Mutational analysis of a minibinder against a bacterial HIT family protein

Target sequence: MSDDVFCRIISGELPCRKIYEDEHTLVFLDAADDVDGHTLVIPKKHVKNILDCDKETLAHVIETVQKVAKHYVDDCGWGGVDVMNANEPCAGQTVFHLHFHLVPRKADDGLPSFPKYTGTKLSKDELWQSLKMV

Starting minibinder, 87 residues: GYEELLKKVLEEARKAKDPEEFLELIKEFLEKILPLVKDLDEESKSQIKSDARYYAYVVYDEFKEENPVDEDFDNRFRSILEKFKKQ

The two are predicted to dock like this:
């Protein structure tokens, strides 16, 4: 896992269209042509996803996510930003190096923002009792 | 293993003389990855397939910078990658 494609981008073995870089994080355009401005924010430290990420690395990544999103809105003329992260294969993760997706948005762009879900199968009280933290 | 294939595609694709030769090289490269991953666990398979797609995009960008191409070339490239992604 530490030899993934993102590690090779960080090391310079593979090129990327870099947007931002600091000591702890790297930001670049996603290689696929699926939507304008699809951006990836990754830690330089290899961690699989938010479930195994140390507090300090997560803080650096989230700070960079905020910085880039503000840049897109404040400086680049976008109206908003979707921030997405998938953790584990069942949630759609396919590269096992922590990464956040940013998709800049503008009014009337015609793009969906969130998946359409089909409703709950358990009562709200059952879900609440099972999920709440103490 | 597949790491040698990744290195080889970079070398060979950079030598492609025309769009048809390039697309055939990419198709062959991706087809050679599939048997190498079929018996691996789902995480390893997913990771290697994602790596292979990234390498394909790297050389695709490089080819377009040096060679005139059209929309048909772009559509055919995307079709090759989409087929691979589903396999």
């Amino acid at each position: 896992m530490s030899d993934d494609v993102f590690c090779r981008i960080i090391s310079g073995e593979l090129p990327c269209r870099k947007i931002y870089e600091d000591e702890h994080t790297l930001v670049f355009l996603d290689a696929a042509d699926d939507v304008d401005g699809h951006t990836l924010v990754i830690p330089k430290k290899h961690v699989k996803n938010i479930l195994d990420c140390d507090k300090e690395t997560l803080a650096h990544v989230i700070e960079t996510v905020q910085k880039v999103a503000k840049h897109y809105v404040d400086d680049c003329g976008w109206g908003g930003v979707d921030v997405m992260n998938a953790n584990e294969p069942c949630a759609g993760q396919t590269v096992f190096h922590l990464h956040f997706h940013l998709v800049p948005r503008k009014a009337d762009d015609g793009l969906p923002s969130f998946p359409k879900y089909t409703g709950t199968k358990l009562s709200k009280d059952e879900l609440w009792q099972s999920l709440k933290m103490v | 293993g597949y790491e040698e294939l990744l290195k080889k595609v970079l070398e060979e694709a950079r030598k492609a003389k025309d769009p048809e030769e390039f697309l055939e090289l990419i198709k062959e490269f991706l087809e050679k990855i599939l048997p190498l991953v079929k018996d691996l666990d789902e995480e390893s398979k997913s990771q290697i397939k994602s790596d292979a797609r990234y390498y394909a995009y790297v050389v695709y960008d490089e080819f377009k910078e040096e060679n005139p191409v059209d929309e048909d070339f772009d559509n055919r490239f995307r079709s090759i990658l989409e087929k691979f992604k589903k396999q």

The starting binder meets the target mainly through helix 3. Binder E43, S46 and Q47 face the target loop containing T94, V95 and F96, while binder Y54, Y55, Y57 and V58 cover a nonpolar surface formed by target V5, I9, L14, P15, A31 and A32. Salt bridges join binder E43, D61 and R78 to target K48, R17 and D33, respectively. None of these binders has been made or assayed; all structures and binding effects are predictions.

Round 1. V58F+D61E+K85R ranks worse than the starting design, which remains the current lead. Binder F58 rests on target P15 as the valine does, E61 keeps the salt bridge to target R17, and binder position 85 has no stable contact either way. These contacts do not explain the decline, although elsewhere binder Q47 loses its packing against target V95.

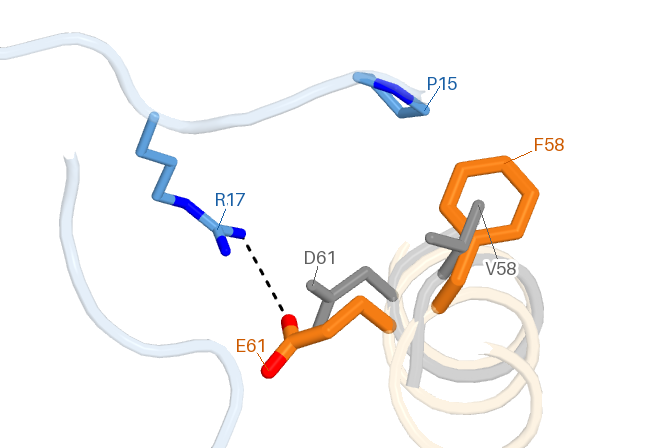
Binder D61E and V58F beside target P15 and R17, with old side chains in gray, new ones in orange and target residues in blue. The close-ups each come from a single predicted structure, whose polar contacts are dashed; the text goes by what most predictions agree on, which may be fewer bonds.

Round 2. With E43Q+S46V+V58N, computed binding goes down sharply, and the variant cannot be placed reliably on the target. The mutations remove the charge that pairs with target K48, the hydroxyl available to the target T94 backbone and a nonpolar partner for target P15. Any of these losses could contribute.

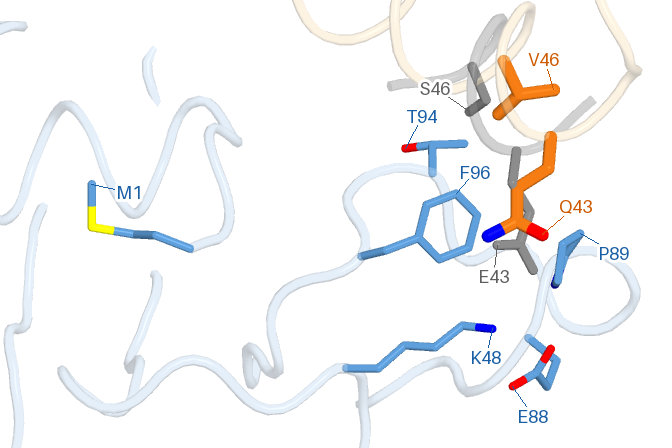
Binder E43Q and S46V near target K48, E88, T94 and F96.

Round 3. S46I+D51E+Y60V ranks better and becomes the current lead. Binder I46 trades serine's hydrogen bond for packing against target P89, T94 and F96, while binder S50 takes up bonding to the target T94 backbone. The longer E51 reaches target R8 for a salt bridge, replacing a hydrogen bond to the target V5 backbone. These gains plausibly outweigh binder Q47's lost contacts with target V95 and F96. V60 gives up only a glancing contact with target D33.

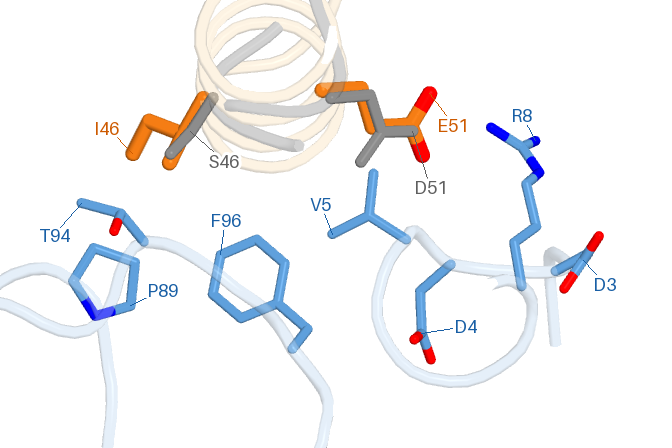
Binder S46I and D51E with target V5, R8, P89, T94 and F96.

Round 4. Y54L+Y55F+Y57M is predicted to be severely damaging. Binder L54 touches target V5 and F6 in place of tyrosine's broad footprint, F55 loses a hydrogen bond to target R8, and M57 stays on target A31 and A32. The binder also shifts, separating its E51 from target R8 and its I46 from target F96. No single mutation can be blamed.

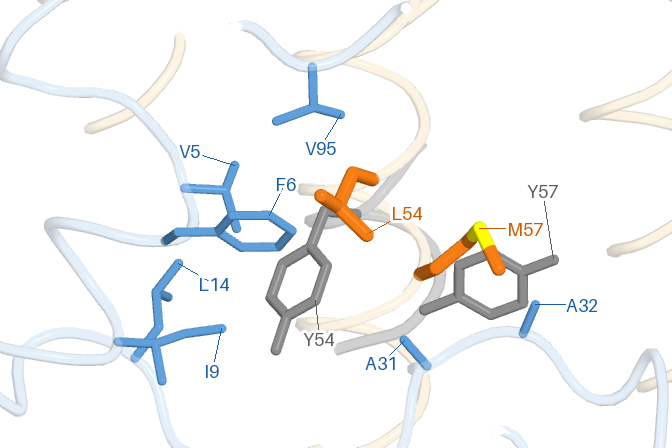
Binder Y54L and Y57M among target V5, F6, L14, A31 and A32.

Round 5. Computed binding goes up with E3I+Y54I, and both mutations are carried forward. Binder I3 lies against target R8, where the glutamate has no lasting contact. I54 keeps only target V5 from the tyrosine's partners, but binder Q47 regains target V95 and the F96 backbone. The large ring thus appears dispensable, perhaps because a compact side chain lets the helix settle against the target loop.

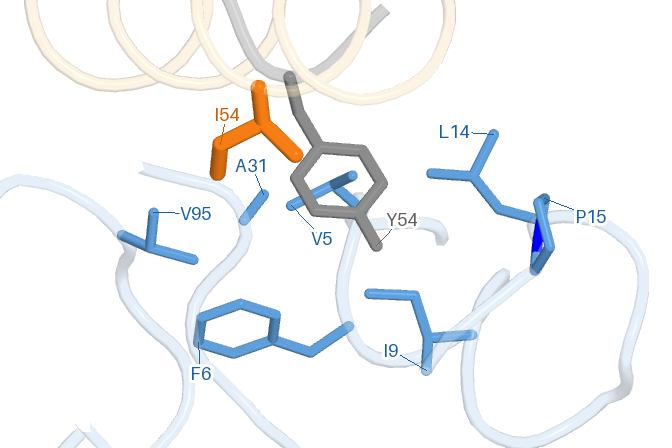
Binder Y54I with target V5, I9, L14, P15 and A31.

Round 6. D41S alone ranks far worse than the current lead. Neither side chain at this binder loop position holds a contact with the target, yet binder E43, Q47 and E51 lose packing against target P89, V95 and D4, respectively. An indirect effect on the start of helix 3 is possible, but the contacts establish no cause.

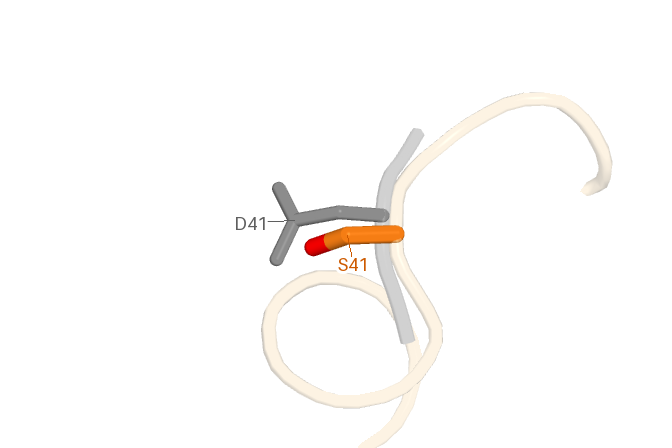
Binder D41S, with no target residue near enough to draw.

Round 7. K7R+Y55F sends computed binding steeply down. In binder helix 1, R7 only grazes target E13, where the lysine forms a salt bridge. Binder F55 keeps target L14 but leaves V5, and binder I46, Q47 and E51 also lose contacts. This round alone cannot separate the two mutations.

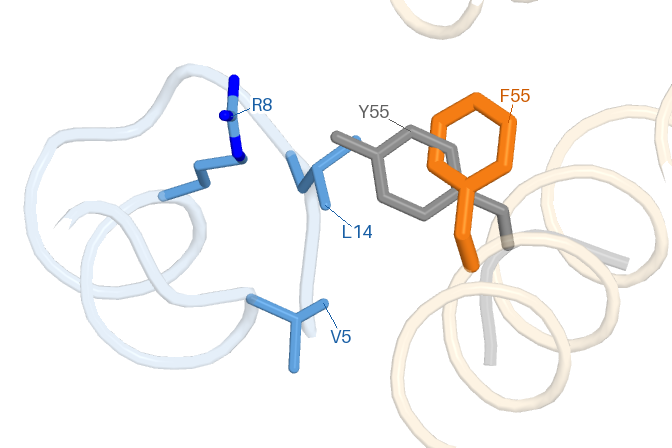
Binder Y55F beside target V5, R8 and L14.

Round 8. The pair Q47F+E65W is predicted to be highly damaging, and no dependable binding geometry emerges. In the current lead, binder Q47 fits against target V95 and F96 and hydrogen bonds to the F96 backbone, while binder E65 pairs with target R17. The bulky aromatics offer neither the amide nor the negative charge, which may account for the result.

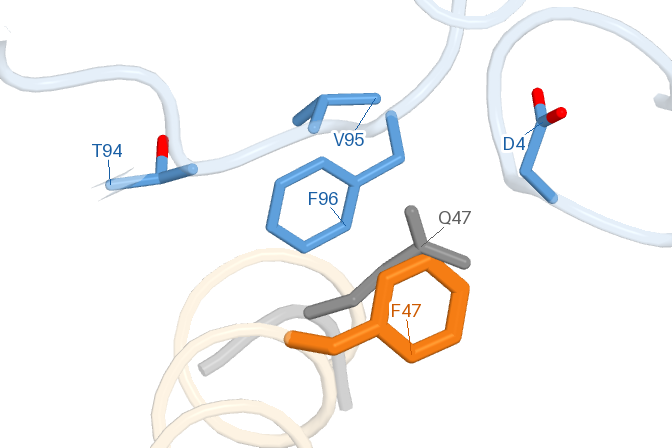
Binder Q47F near target D4, T94, V95 and F96.

Round 9. K7R by itself is predicted to be advantageous and joins the current lead. The salt bridge to target E13 persists, so the contacts do not explain the gain, though arginine's guanidinium group may pair more favorably with the carboxylate. Since the round 7 variant differs from this one only by Y55F, its decline points to the missing tyrosine hydroxyl.

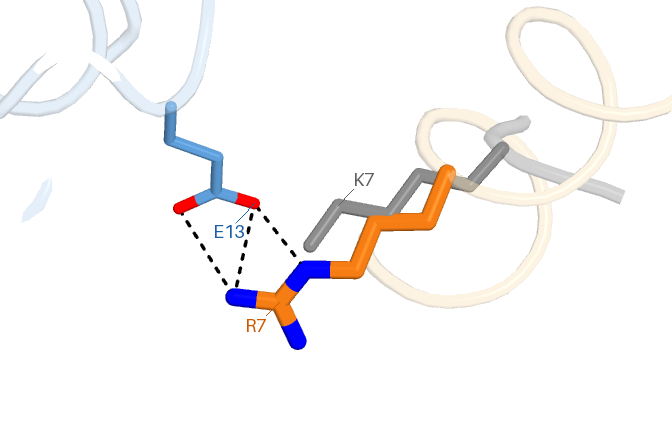
Binder K7R opposite target E13.

Round 10. Y2F+E43N+I46T ranks much worse. Binder N43 touches target P89 but loses the K48 salt bridge and the F96 contact, and the smaller T46 retains only target T94. Binder position 2 is marginal to the interface before and after. Lost charge pairing and thinner coverage of target F96 are the likeliest causes.

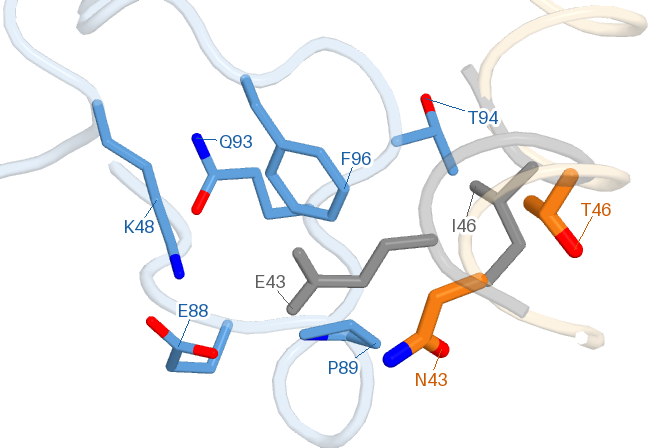
Binder E43N and I46T with target K48, P89, T94 and F96.

Round 11. For S50A+R78H+K86N, computed binding goes up, making this the current lead. Binder A50 still sits against target T94 without serine's hydrogen bond. In helix 4, H78 replaces the salt bridge to target D33 with a hydrogen bond and packing, while binder position 86 stays out of contact. Neither original polar interaction seems essential, but the source of the gain is unresolved.

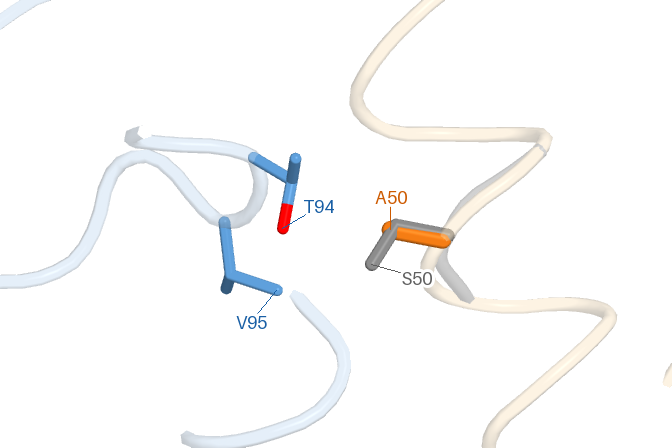
Binder S50A next to target T94 and V95.

Round 12. The single mutation I54R is predicted to be very damaging and leaves the binder without a well-defined placement. The isoleucine it replaces rests on target V5. A long, charged side chain is probably hard to accommodate, and costly to strip of water, on this largely nonpolar surface.

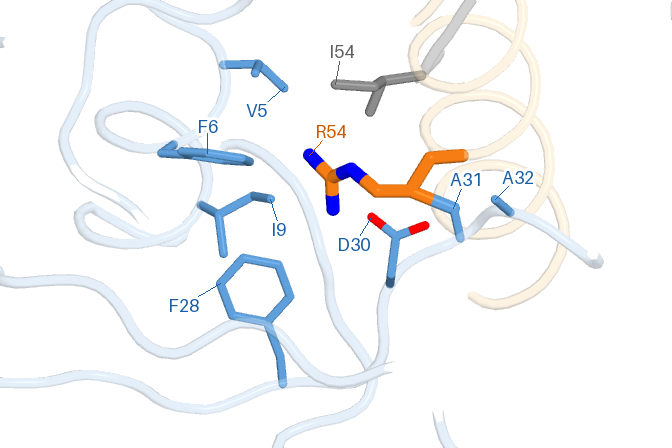
Binder I54R among target V5, F6, I9, F28, D30 and A31.

Round 13. R14E+E51Q+E65R ranks far worse, with no trustworthy model of the complex. Binder R14 has no stable target contact in the current lead, but E51 and E65 pair with target R8 and R17. Neutralizing one acid and reversing the charge of the other presumably breaks both salt bridges and may add repulsion.

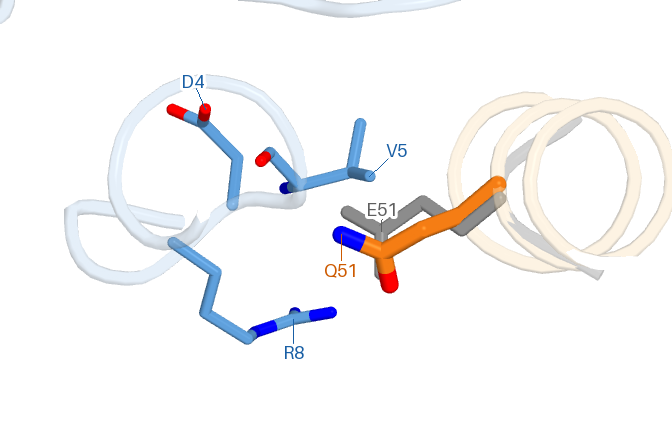
Binder E51Q, overlaid on the earlier design's pose, with target D4, V5 and R8.

Round 14. Computed binding goes down markedly with L10A+E43N+E51T. Binder A10 no longer reaches target L14, N43 keeps target F96 but loses K48, and T51 keeps only packing against target V5, forfeiting the R8 salt bridge. Binder I46 also parts from target F96. All three side chains are shorter and two lose their charge, so the damage may be cumulative.

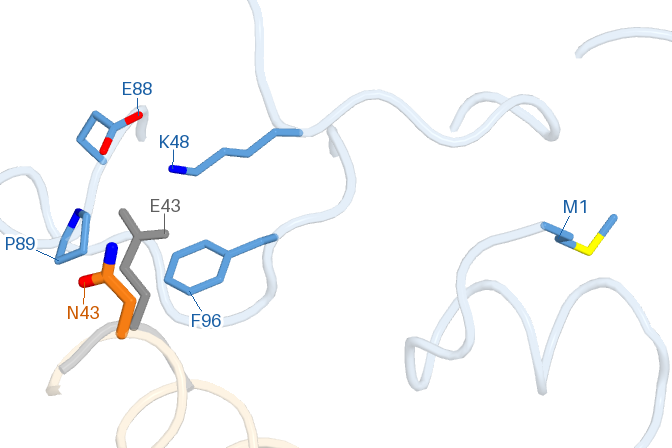
Binder E43N near target K48, E88, P89 and F96.

Round 15. Y55H ranks far below the current lead, and its position on the target is uncertain. Binder Y55 lies against target V5 and L14 while hydrogen bonding to target R8. The smaller, more polar histidine probably cannot fill both roles, and together with Y55F this suggests that an aromatic ring alone is insufficient.

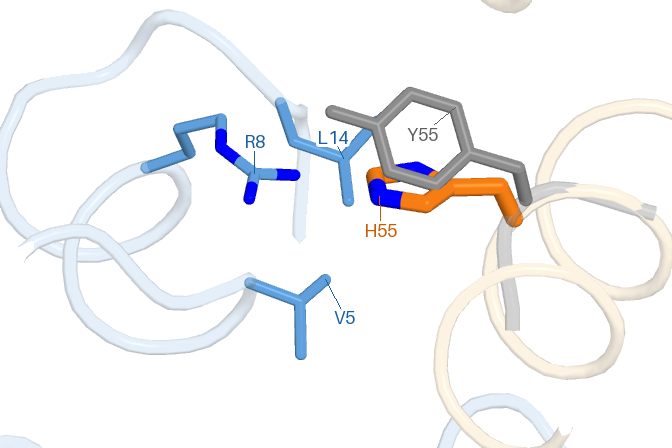
Binder Y55H, overlaid on the earlier design's pose, with target V5, R8 and L14.

Round 16. E43M+I54F+Y55E is predicted to be strongly damaging and yields no reliable complex. Binder M43 cannot form the salt bridge to target K48, F54 adds bulk beside target V5, and E55 puts a charge where a ring covers target V5 and L14. Their separate effects are unknown.

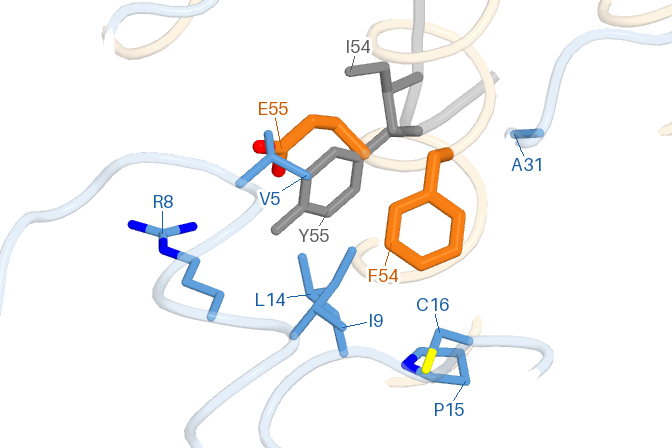
Binder I54F and Y55E with target V5, R8, I9, L14 and P15.

Round 17. With R7H+Y55W+Y57W, computed binding goes down substantially. Binder H7 still hydrogen bonds to target E13 but lacks the salt bridge, and W55 keeps target L14 while losing V5 and R8. W57 adds target D33 to its A31 and A32 contacts. The losses at position 55 fit the earlier variants, although the other mutations may contribute.

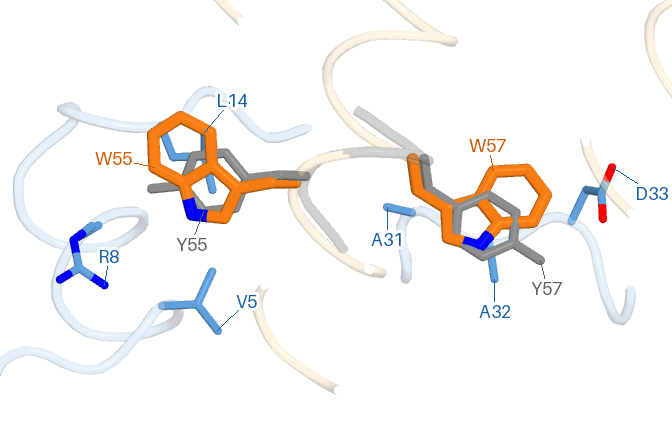
Binder Y57W and Y55W with target V5, R8, L14, A31, A32 and D33.

The best design overall is the round 11 lead, which carries E3I+K7R+S46I+S50A+D51E+Y54I+Y60V+R78H+K86N. It ranks far better than the start, and its interface is predicted with confidence.

Final sequence: GYIELLRKVLEEARKAKDPEEFLELIKEFLEKILPLVKDLDEESKIQIKAEARIYAYVVVDEFKEENPVDEDFDNRFHSILEKFKNQ

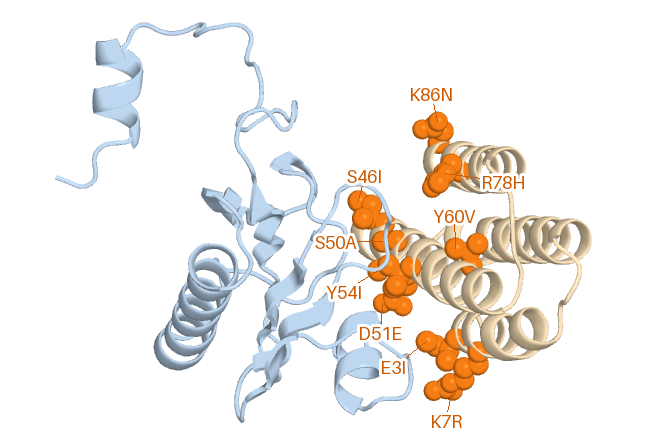
The final complex, with the target in pale blue, the binder in pale orange and side chains that differ from the start as orange spheres.

The predictions favor a binder whose helix 3 bridges two target patches. Against target P89 and T94 to F96, they favor a branched hydrophobic residue at binder position 46, a glutamine at 47 that can bond to the target backbone, and a small residue at 50. Against target V5 and L14, they favor a compact nonpolar residue such as isoleucine at 54 and, most clearly, tyrosine at 55, which supplies both a ring and a hydroxyl. Binder L10, Y57 and V58 extend the packing over target L14, P15, A31 and A32.

Around these patches, the predictions favor complementary charges: binder E43 for target K48, E51 for target R8, D61 and E65 for target R17, and arginine over lysine at position 7 for target E13. Binder H78 gives target D33 a hydrogen-bonding partner. They disfavor arginine at binder position 54, the replacements tried for Y55, and serine in place of D41, even though that residue makes no steady target contact. Removing the interface charges or shrinking L10 and I46 also appears unfavorable, but that evidence, like the support for the new residues at 46, 50, 51, 54 and 78, comes from combined mutations.